User: The target is a GTP cyclohydrolase 1 type 2 homolog from Bacteroidota.

Target sequence: MKIKEIVSALERFAPLPLQDGFDNAGLQIGLTDAEATGALLCLDVTEAVLDEAIALGFNLVVSHHPLIFKGYKSITGKDYVERCMLKAIKNDIVIYSAHTNLDNAEWG

Starting nanobody, numbered sequentially: EVQLVESGGGLVQAGGSLRLFCAASGFTLSGLNVAWLRQAPGKRREWVALILSDGFKIYADSVKDRFTISRDNAKNTVSLQMNSLKPEDTAIYFCARDDESEEVLWGQGTQVTVSS

Folding the sequences together gives this model.
Amino acid sequence: MKIKEIVSALERFAPLPLQDGFDNAGLQIGLTDAEATGALLCLDVTEAVLDEAIALGFNLVVSHHPLIFKGYKSITGKDYVERCMLKAIKNDIVIYSAHTNLDNAEWG
Amino acid sequence: EVQLVESGGGLVQAGGSLRLFCAASGFTLSGLNVAWLRQAPGKRREWVALILSDGFKIYADSVKDRFTISRDNAKNTVSLQMNSLKPEDTAIYFCARDDESEEVLWGQGTQVTVSS
Repeated sequence: MKIKEIVSALERFAPLPLQDGFDNAGLQIGLTDAEATGALLCLDVTEAVLDEAIALGFNLVVSHHPLIFKGYKSITGKDYVERCMLKAIKNDIVIYSAHTNLDNAEWG
Repeated sequence: EVQLVESGGGLVQAGGSLRLFCAASGFTLSGLNVAWLRQAPGKRREWVALILSDGFKIYADSVKDRFTISRDNAKNTVSLQMNSLKPEDTAIYFCARDDESEEVLWGQGTQVTVSS
């Protein structure tokens, strides 16, 4: 199954109406025409999450919060976001954010 | 009529196990994408596990290695085996199926309560 098909399925099961504007949700890193080898769902993308995906041989990470939240003029590993971007790219890991569907949880 | 019915919920102590079932009536689950989601009081629904049409399985990081989603085409069911349960797993659990030509069909939900 292609990564694009998995992402489409996740979006169809999203239980939330779109009431407010999106932050930076959606595809953030990678090419979705690749065959999926596994997917890991997480709250936030971190180097530890990416290391777990690599160890499992998974090529898709779906996060609640977007990894990339601003434009970048260079990607040189200066902070954890750039290091995550480099690690994902070097290991052919697709990063997809479903921020609106998960971050809008109601808290008591 | 066409519906999904969840069963197998209940009260269990932390560290225990439960097996949830999602049974389809009026249609066949074989070849469809099926998901388990859950909703705790005062929180939004979150993905728990998906089993896609080709058998590909996806788990939320918080339940990986504790929960197993399975399809039984002979019984027209999808199940969720939940081991090493924690109080944080307390929620109403819903199954859903995706029919690409129609809206997602949701079950009514089954309560899972994990006491400490």

All structures and changes in binding discussed here are computed, not measured.

What does the nanobody mutation Ile58→Tyr do? This CDR2 isoleucine rests against the target's Ala39 and Leu41.

Reply: It is predicted to destabilize the complex. No reliable binding pose emerges, perhaps because the ring is too bulky to lie against that target strand.

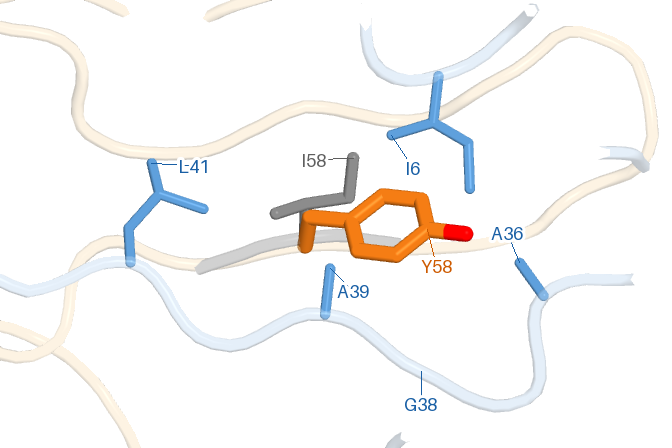
Ile58→Tyr overlaid on the earlier pose near Ala39 and Leu41, with the old side chain gray, the new one orange and target residues blue. The close-ups each come from a single predicted structure, whose polar contacts are dashed; the text goes by what most predictions agree on, which may be fewer bonds.

User: What about Leu52→Tyr, in CDR2? The leucine touches the target's Met1 and Ile6.

Reply: Predicted affinity is essentially unchanged, so the starting design remains the incumbent. Tyrosine keeps both contacts, reaches the target's Ala9 and hydrogen-bonds to the Ile6 backbone, while the binder's Arg45 picks up the target's Leu102. The ring appears to fit, but the extra contacts bring no clear benefit.

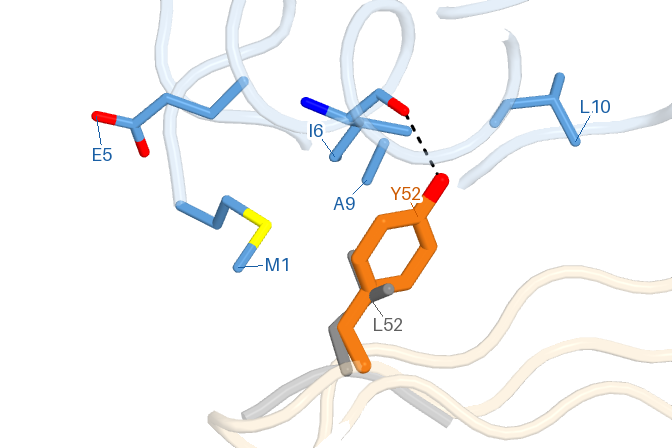
Leu52→Tyr beside the target's Met1, Ile6 and Ala9.

User: Phe56, also in CDR2, lies against the target's Ile6, Ala36 and Gly38. How does Phe56→Arg fare?

Reply: This is a predicted loss, and the variant cannot be placed with confidence. A charged side chain probably suits this nonpolar patch poorly.

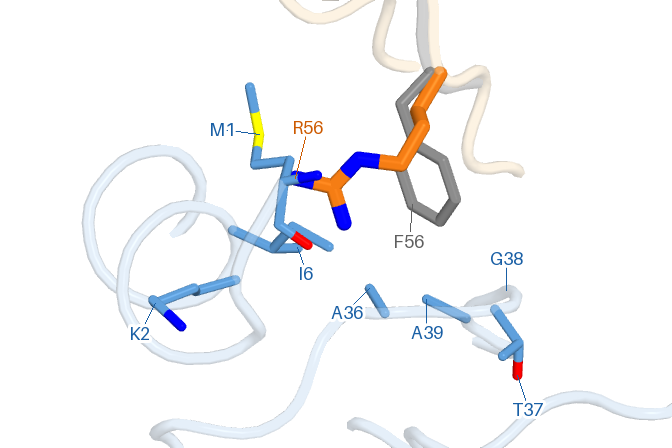
Phe56→Arg overlaid on the earlier pose near the target's Ile6, Ala36 and Gly38.

User: And Lys57→Leu? This CDR2 lysine makes no lasting contact with the target.

Reply: The mutation is expected to help, and this variant becomes the incumbent. Leucine makes no lasting contact either, but hydrogen bonds appear from the binder's Arg44 to the target's His64, and from the binder's Glu100 backbone to the target's Arg12. The effect may be indirect, through how CDR2 sits; the local contacts do not explain it.

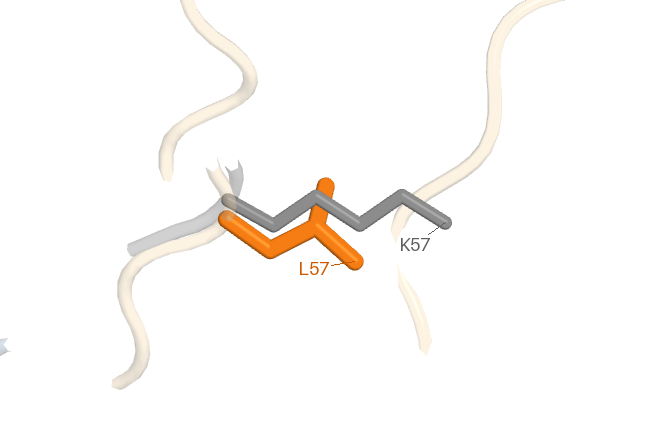
Lys57→Leu, with no target residue near enough to draw.

User: In CDR3, Asp98 touches the target's Arg12 and Phe13 and forms a salt bridge with that arginine. What happens with Asp98→Tyr?

Reply: Predicted affinity decreases, and the pose becomes uncertain. Tyrosine cannot supply the negative charge that pairs with Arg12, which is the likely cost.

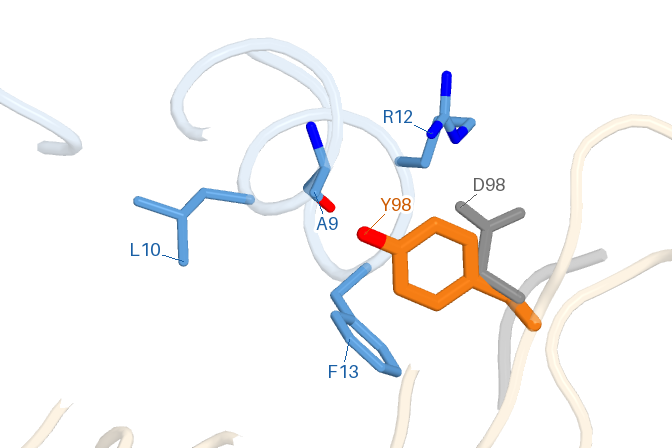
Asp98→Tyr beside the target's Arg12 and Phe13.

User: Ala35, in CDR1, sits against the target's Phe13. What does Ala35→Met do?

Reply: It is expected to hurt. Methionine still touches Phe13, but the binder's Trp47 trades that ring for the target's Ala98, and Arg44 loses its hydrogen bond to His64. The longer side chain seems to crowd the space around Phe13.

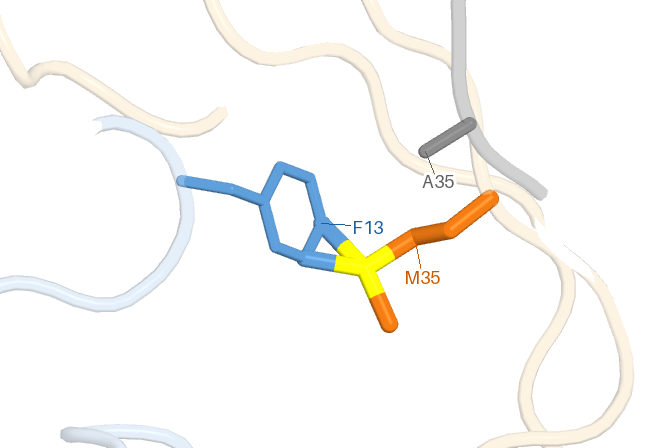
Ala35→Met beside the target's Phe13.

User: What if Leu52, against the target's Met1 and Ile6, is changed by Leu52→Lys?

Reply: The result is a large predicted loss, with no dependable pose. Since both leucine and tyrosine are accommodated, the trouble is probably the charge placed against hydrophobic side chains.

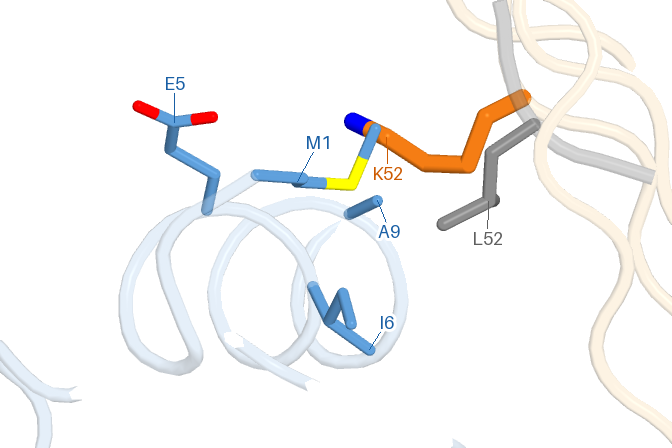
Leu52→Lys near the target's Met1, Glu5, Ile6 and Ala9.

User: Val104 in CDR3 also contacts the target's Phe13. How about Val104→Tyr?

Reply: Predicted affinity falls. Tyrosine keeps the contact and hydrogen-bonds to the Phe13 backbone, yet the bond between the binder's Arg44 and the target's His64 disappears. Making room for the ring may shift the binder enough to outweigh the new bond.

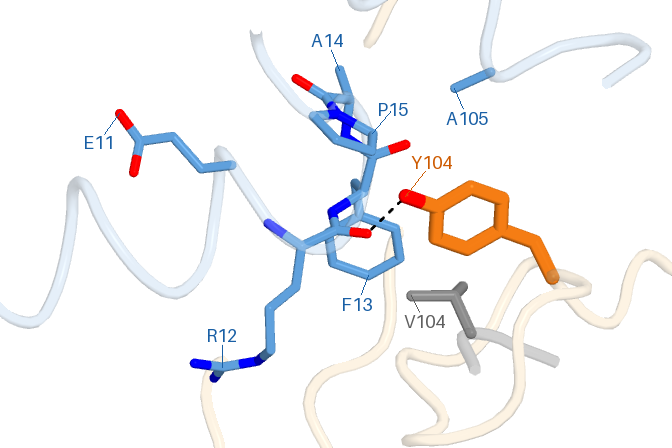
Val104→Tyr near the target's Arg12, Phe13 and Ala14.

User: Tyr59, in CDR2, forms a backbone-to-backbone hydrogen bond with the target's Leu41. What does Tyr59→Phe change?

Reply: Predicted binding stays about level, and the incumbent is kept. The backbone bond persists, and the hydroxyl appears to contribute little.

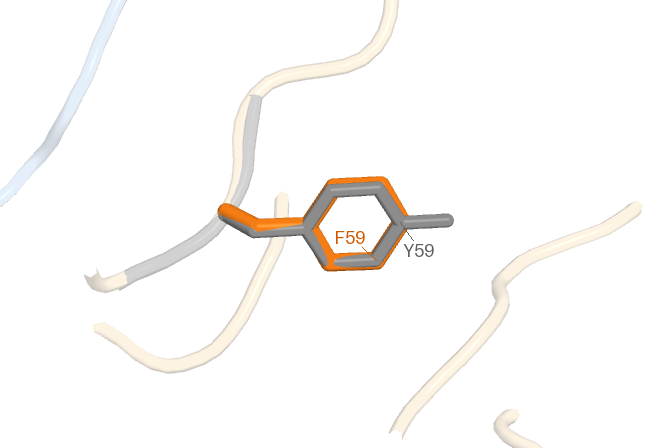
Tyr59→Phe, with no target residue close enough to show.

User: What about Asp98→Ile, replacing the aspartate that touches the target's Phe13 and pairs with Arg12?

Reply: It is predicted to destabilize the complex severely, leaving no trustworthy pose. As with tyrosine, the salt bridge is impossible, and a hydrophobic group beside Phe13 apparently cannot compensate.

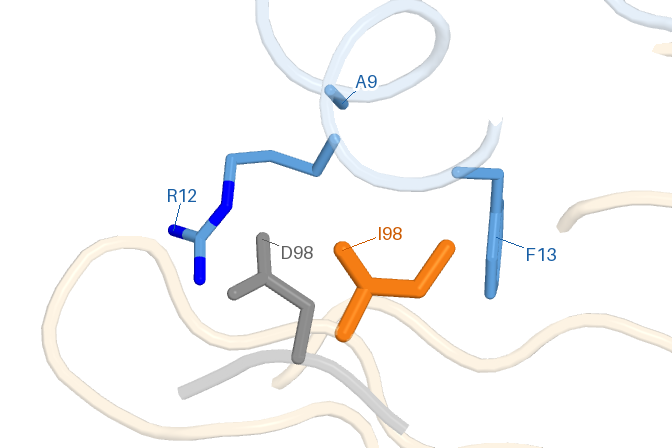
Asp98→Ile near the target's Ala9, Arg12 and Phe13.

User: How does Phe56→Val turn out? The ring covers the target's Ile6, Ala36 and Gly38.

Reply: It brings a large predicted gain, and the new incumbent carries both Leu57 and Val56. Valine touches only Ala36, but the binder's Leu57 and Tyr59 now form backbone hydrogen bonds with the target's Ala39, and its Asp54 bonds to the target's Met1 backbone. The Arg44–His64 and Glu100–Arg12 hydrogen bonds go, as does Leu52's contact with Ile6. A compact side chain probably lets CDR2 settle against the target strand and pair with it as in a β-sheet.

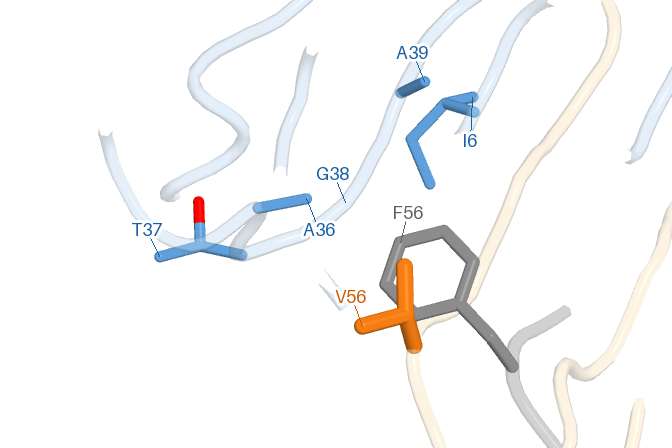
Phe56→Val near the target's Ile6, Ala36, Gly38 and Ala39.

User: Arg97 in CDR3 only grazes the target's Phe13. What comes of Arg97→Trp?

Reply: Predicted affinity drops sharply, and no convincing pose is found. So slight a contact does not explain this; the arginine may instead support the shape of CDR3.

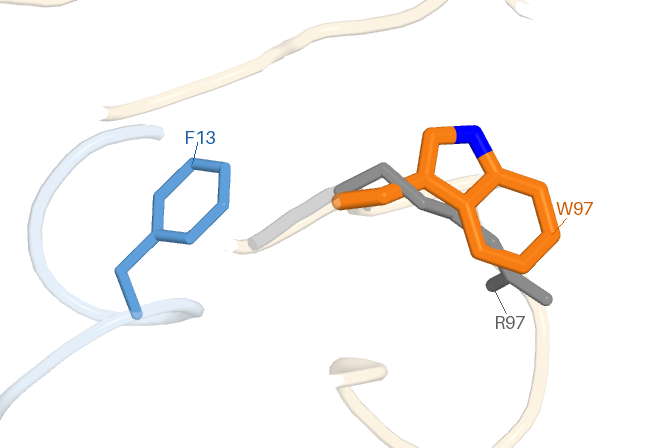
Arg97→Trp overlaid on the earlier pose beside the target's Phe13.

User: And Asp98→Ile on the Val56 incumbent, where the aspartate still meets the target's Arg12 and Phe13?

Reply: Again the predicted loss is large and the pose unresolved. The added backbone pairing in CDR2 does not seem to make the salt bridge dispensable.

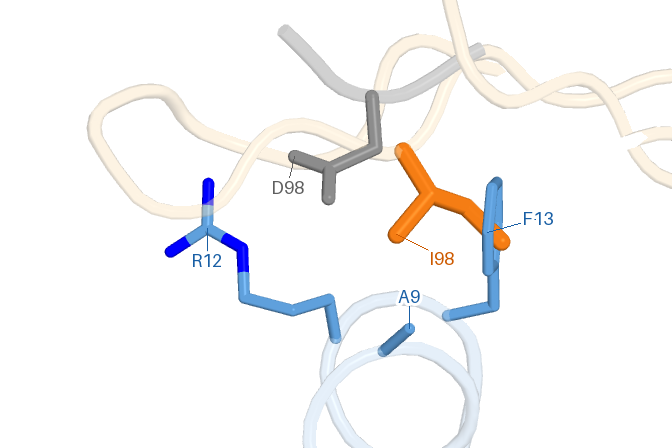
Asp98→Ile overlaid on the earlier pose near the target's Ala9, Arg12 and Phe13.

User: What does Arg97→Tyr do at that light contact with the target's Phe13?

Reply: It is expected to hurt badly, and the binder has no well-defined placement. Both aromatic replacements fit the idea that arginine's charge or flexibility matters within the binder, though that remains an inference.

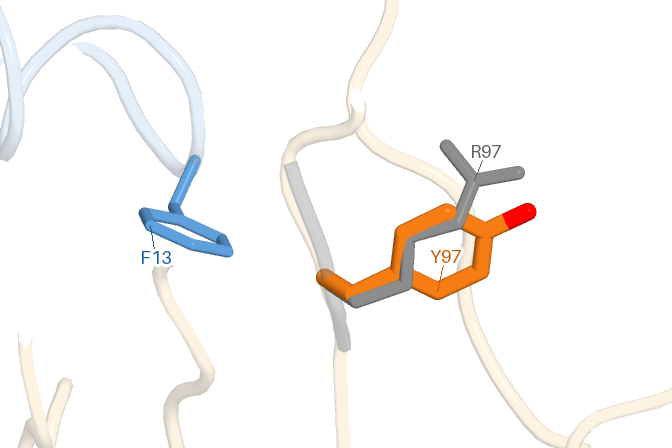
Arg97→Tyr overlaid on the earlier pose next to the target's Phe13.

User: What about Ala35→Gly, which removes the methyl group touching the target's Phe13?

Reply: That is a predicted loss. Glycine makes no lasting contact, and the binder's Trp47 and Leu50 lose the target's Ala14 and Leu10, respectively, although its Arg44 gains Leu102 and Leu52 regains Ile6. With methionine also disfavored, alanine looks well sized for this space.

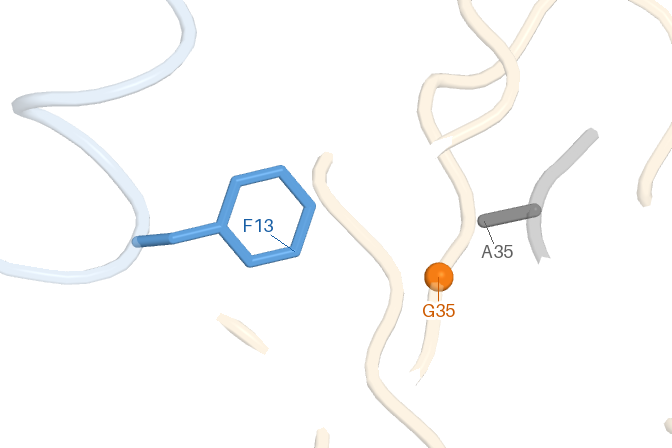
Ala35→Gly next to the target's Phe13.

User: Val56 rests on the target's Ala36. How does Val56→Ile compare?

Reply: Predicted affinity decreases steeply. Isoleucine only brushes the target's Met1 and Ala36, and the binder's Tyr59 loses its contact with the target's Phe58. One extra carbon may be enough to disturb the seating of CDR2, consistent with valine outperforming the larger phenylalanine.

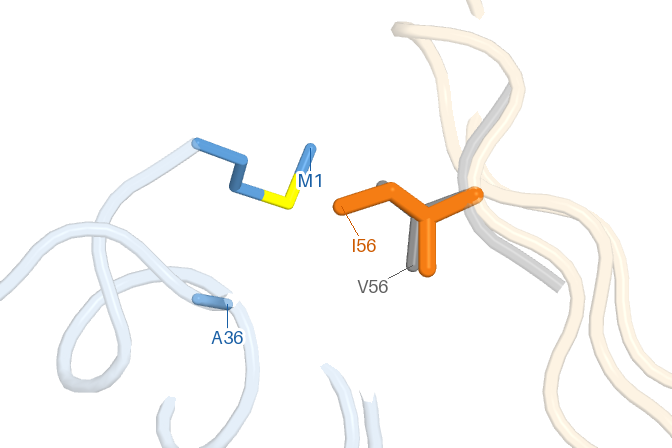
Val56→Ile near the target's Met1 and Ala36, with the old binder overlaid on the new pose.

User: Tyr59 lies against the target's Phe58 and makes backbone hydrogen bonds with Ala39 and Leu41. What follows from Tyr59→Arg?

Reply: The complex is predicted to be strongly destabilized, with no reliable pose. Arginine could in principle make the same backbone bonds, so the aromatic ring, which phenylalanine preserved, probably helps hold this segment in place.

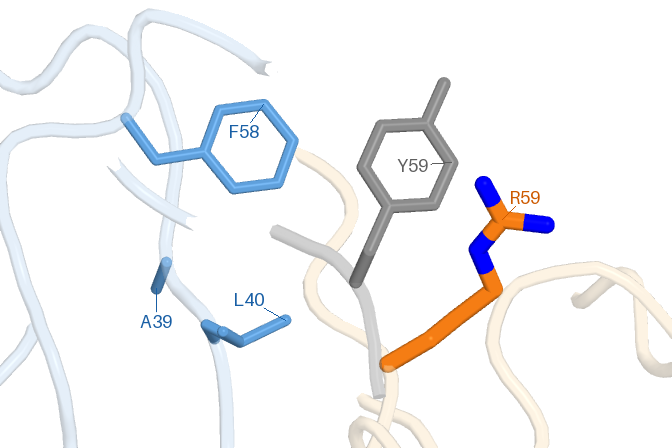
Tyr59→Arg near the target's Ala39, Leu40 and Phe58.

User: And Leu52→Met? In the incumbent, the leucine touches only the target's Met1.

Reply: This gives a predicted gain and becomes the incumbent. Methionine contacts both Met1 and Ile6, while the binder's Lys64 loses its contact with the target's Leu56. A flexible, uncharged side chain plausibly reaches across this hydrophobic patch without lysine's penalty.

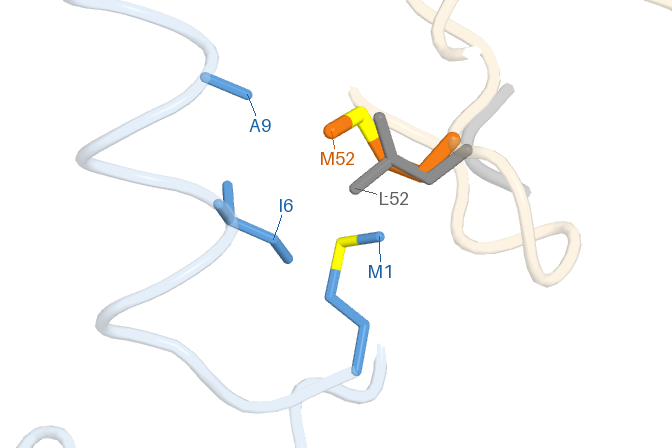
Leu52→Met near the target's Met1, Ile6 and Ala9.

User: Which design is best overall, and what does this target want from a binder?

Reply: The best carries Lys57→Leu, Phe56→Val and Leu52→Met, a large predicted gain over the start with a confidently modelled interface.

Final sequence: EVQLVESGGGLVQAGGSLRLFCAASGFTLSGLNVAWLRQAPGKRREWVALIMSDGVLIYADSVKDRFTISRDNAKNTVSLQMNSLKPEDTAIYFCARDDESEEVLWGQGTQVTVSS

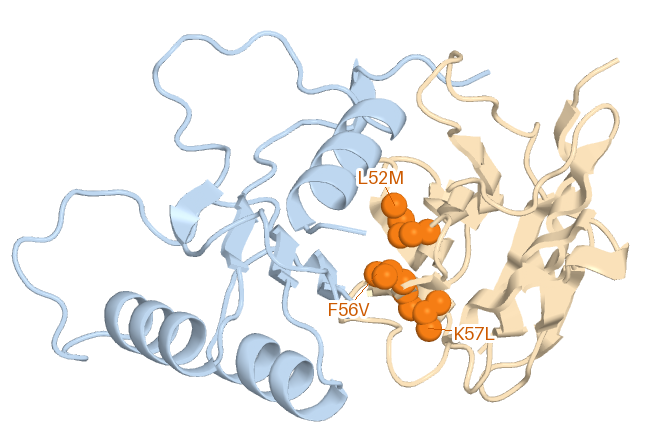
The final complex, with the target pale blue, the binder pale orange and the mutated side chains as orange spheres.

The predictions favor a snug enclosure of the target's Phe13 by the binder's Asn33, Ala35, Trp47, Leu50, Ala96 and Val104, with alanine preferred at 35 and valine over tyrosine at 104. Beside it, the target's Arg12 calls for a negative charge at binder position 98, joined by Glu100. Further salt bridges, not probed by mutation, link the binder's Arg44 and Lys64 to the target's Asp103 and Glu52, respectively.

In CDR2, they favor backbone pairing of binder residues 57, 59 and 61 with the target's Ala39 and Leu41. That goes with compact valine at 56, leucine at 57, isoleucine at 58 and an aromatic ring at 59, while methionine at 52 covers the target's Met1 and Ile6. They argue against positive charges at 52, 56 and 59, extra bulk at 35, 56, 58 and 104, glycine at 35, aromatic replacements for Arg97, and giving up the charge of Asp98.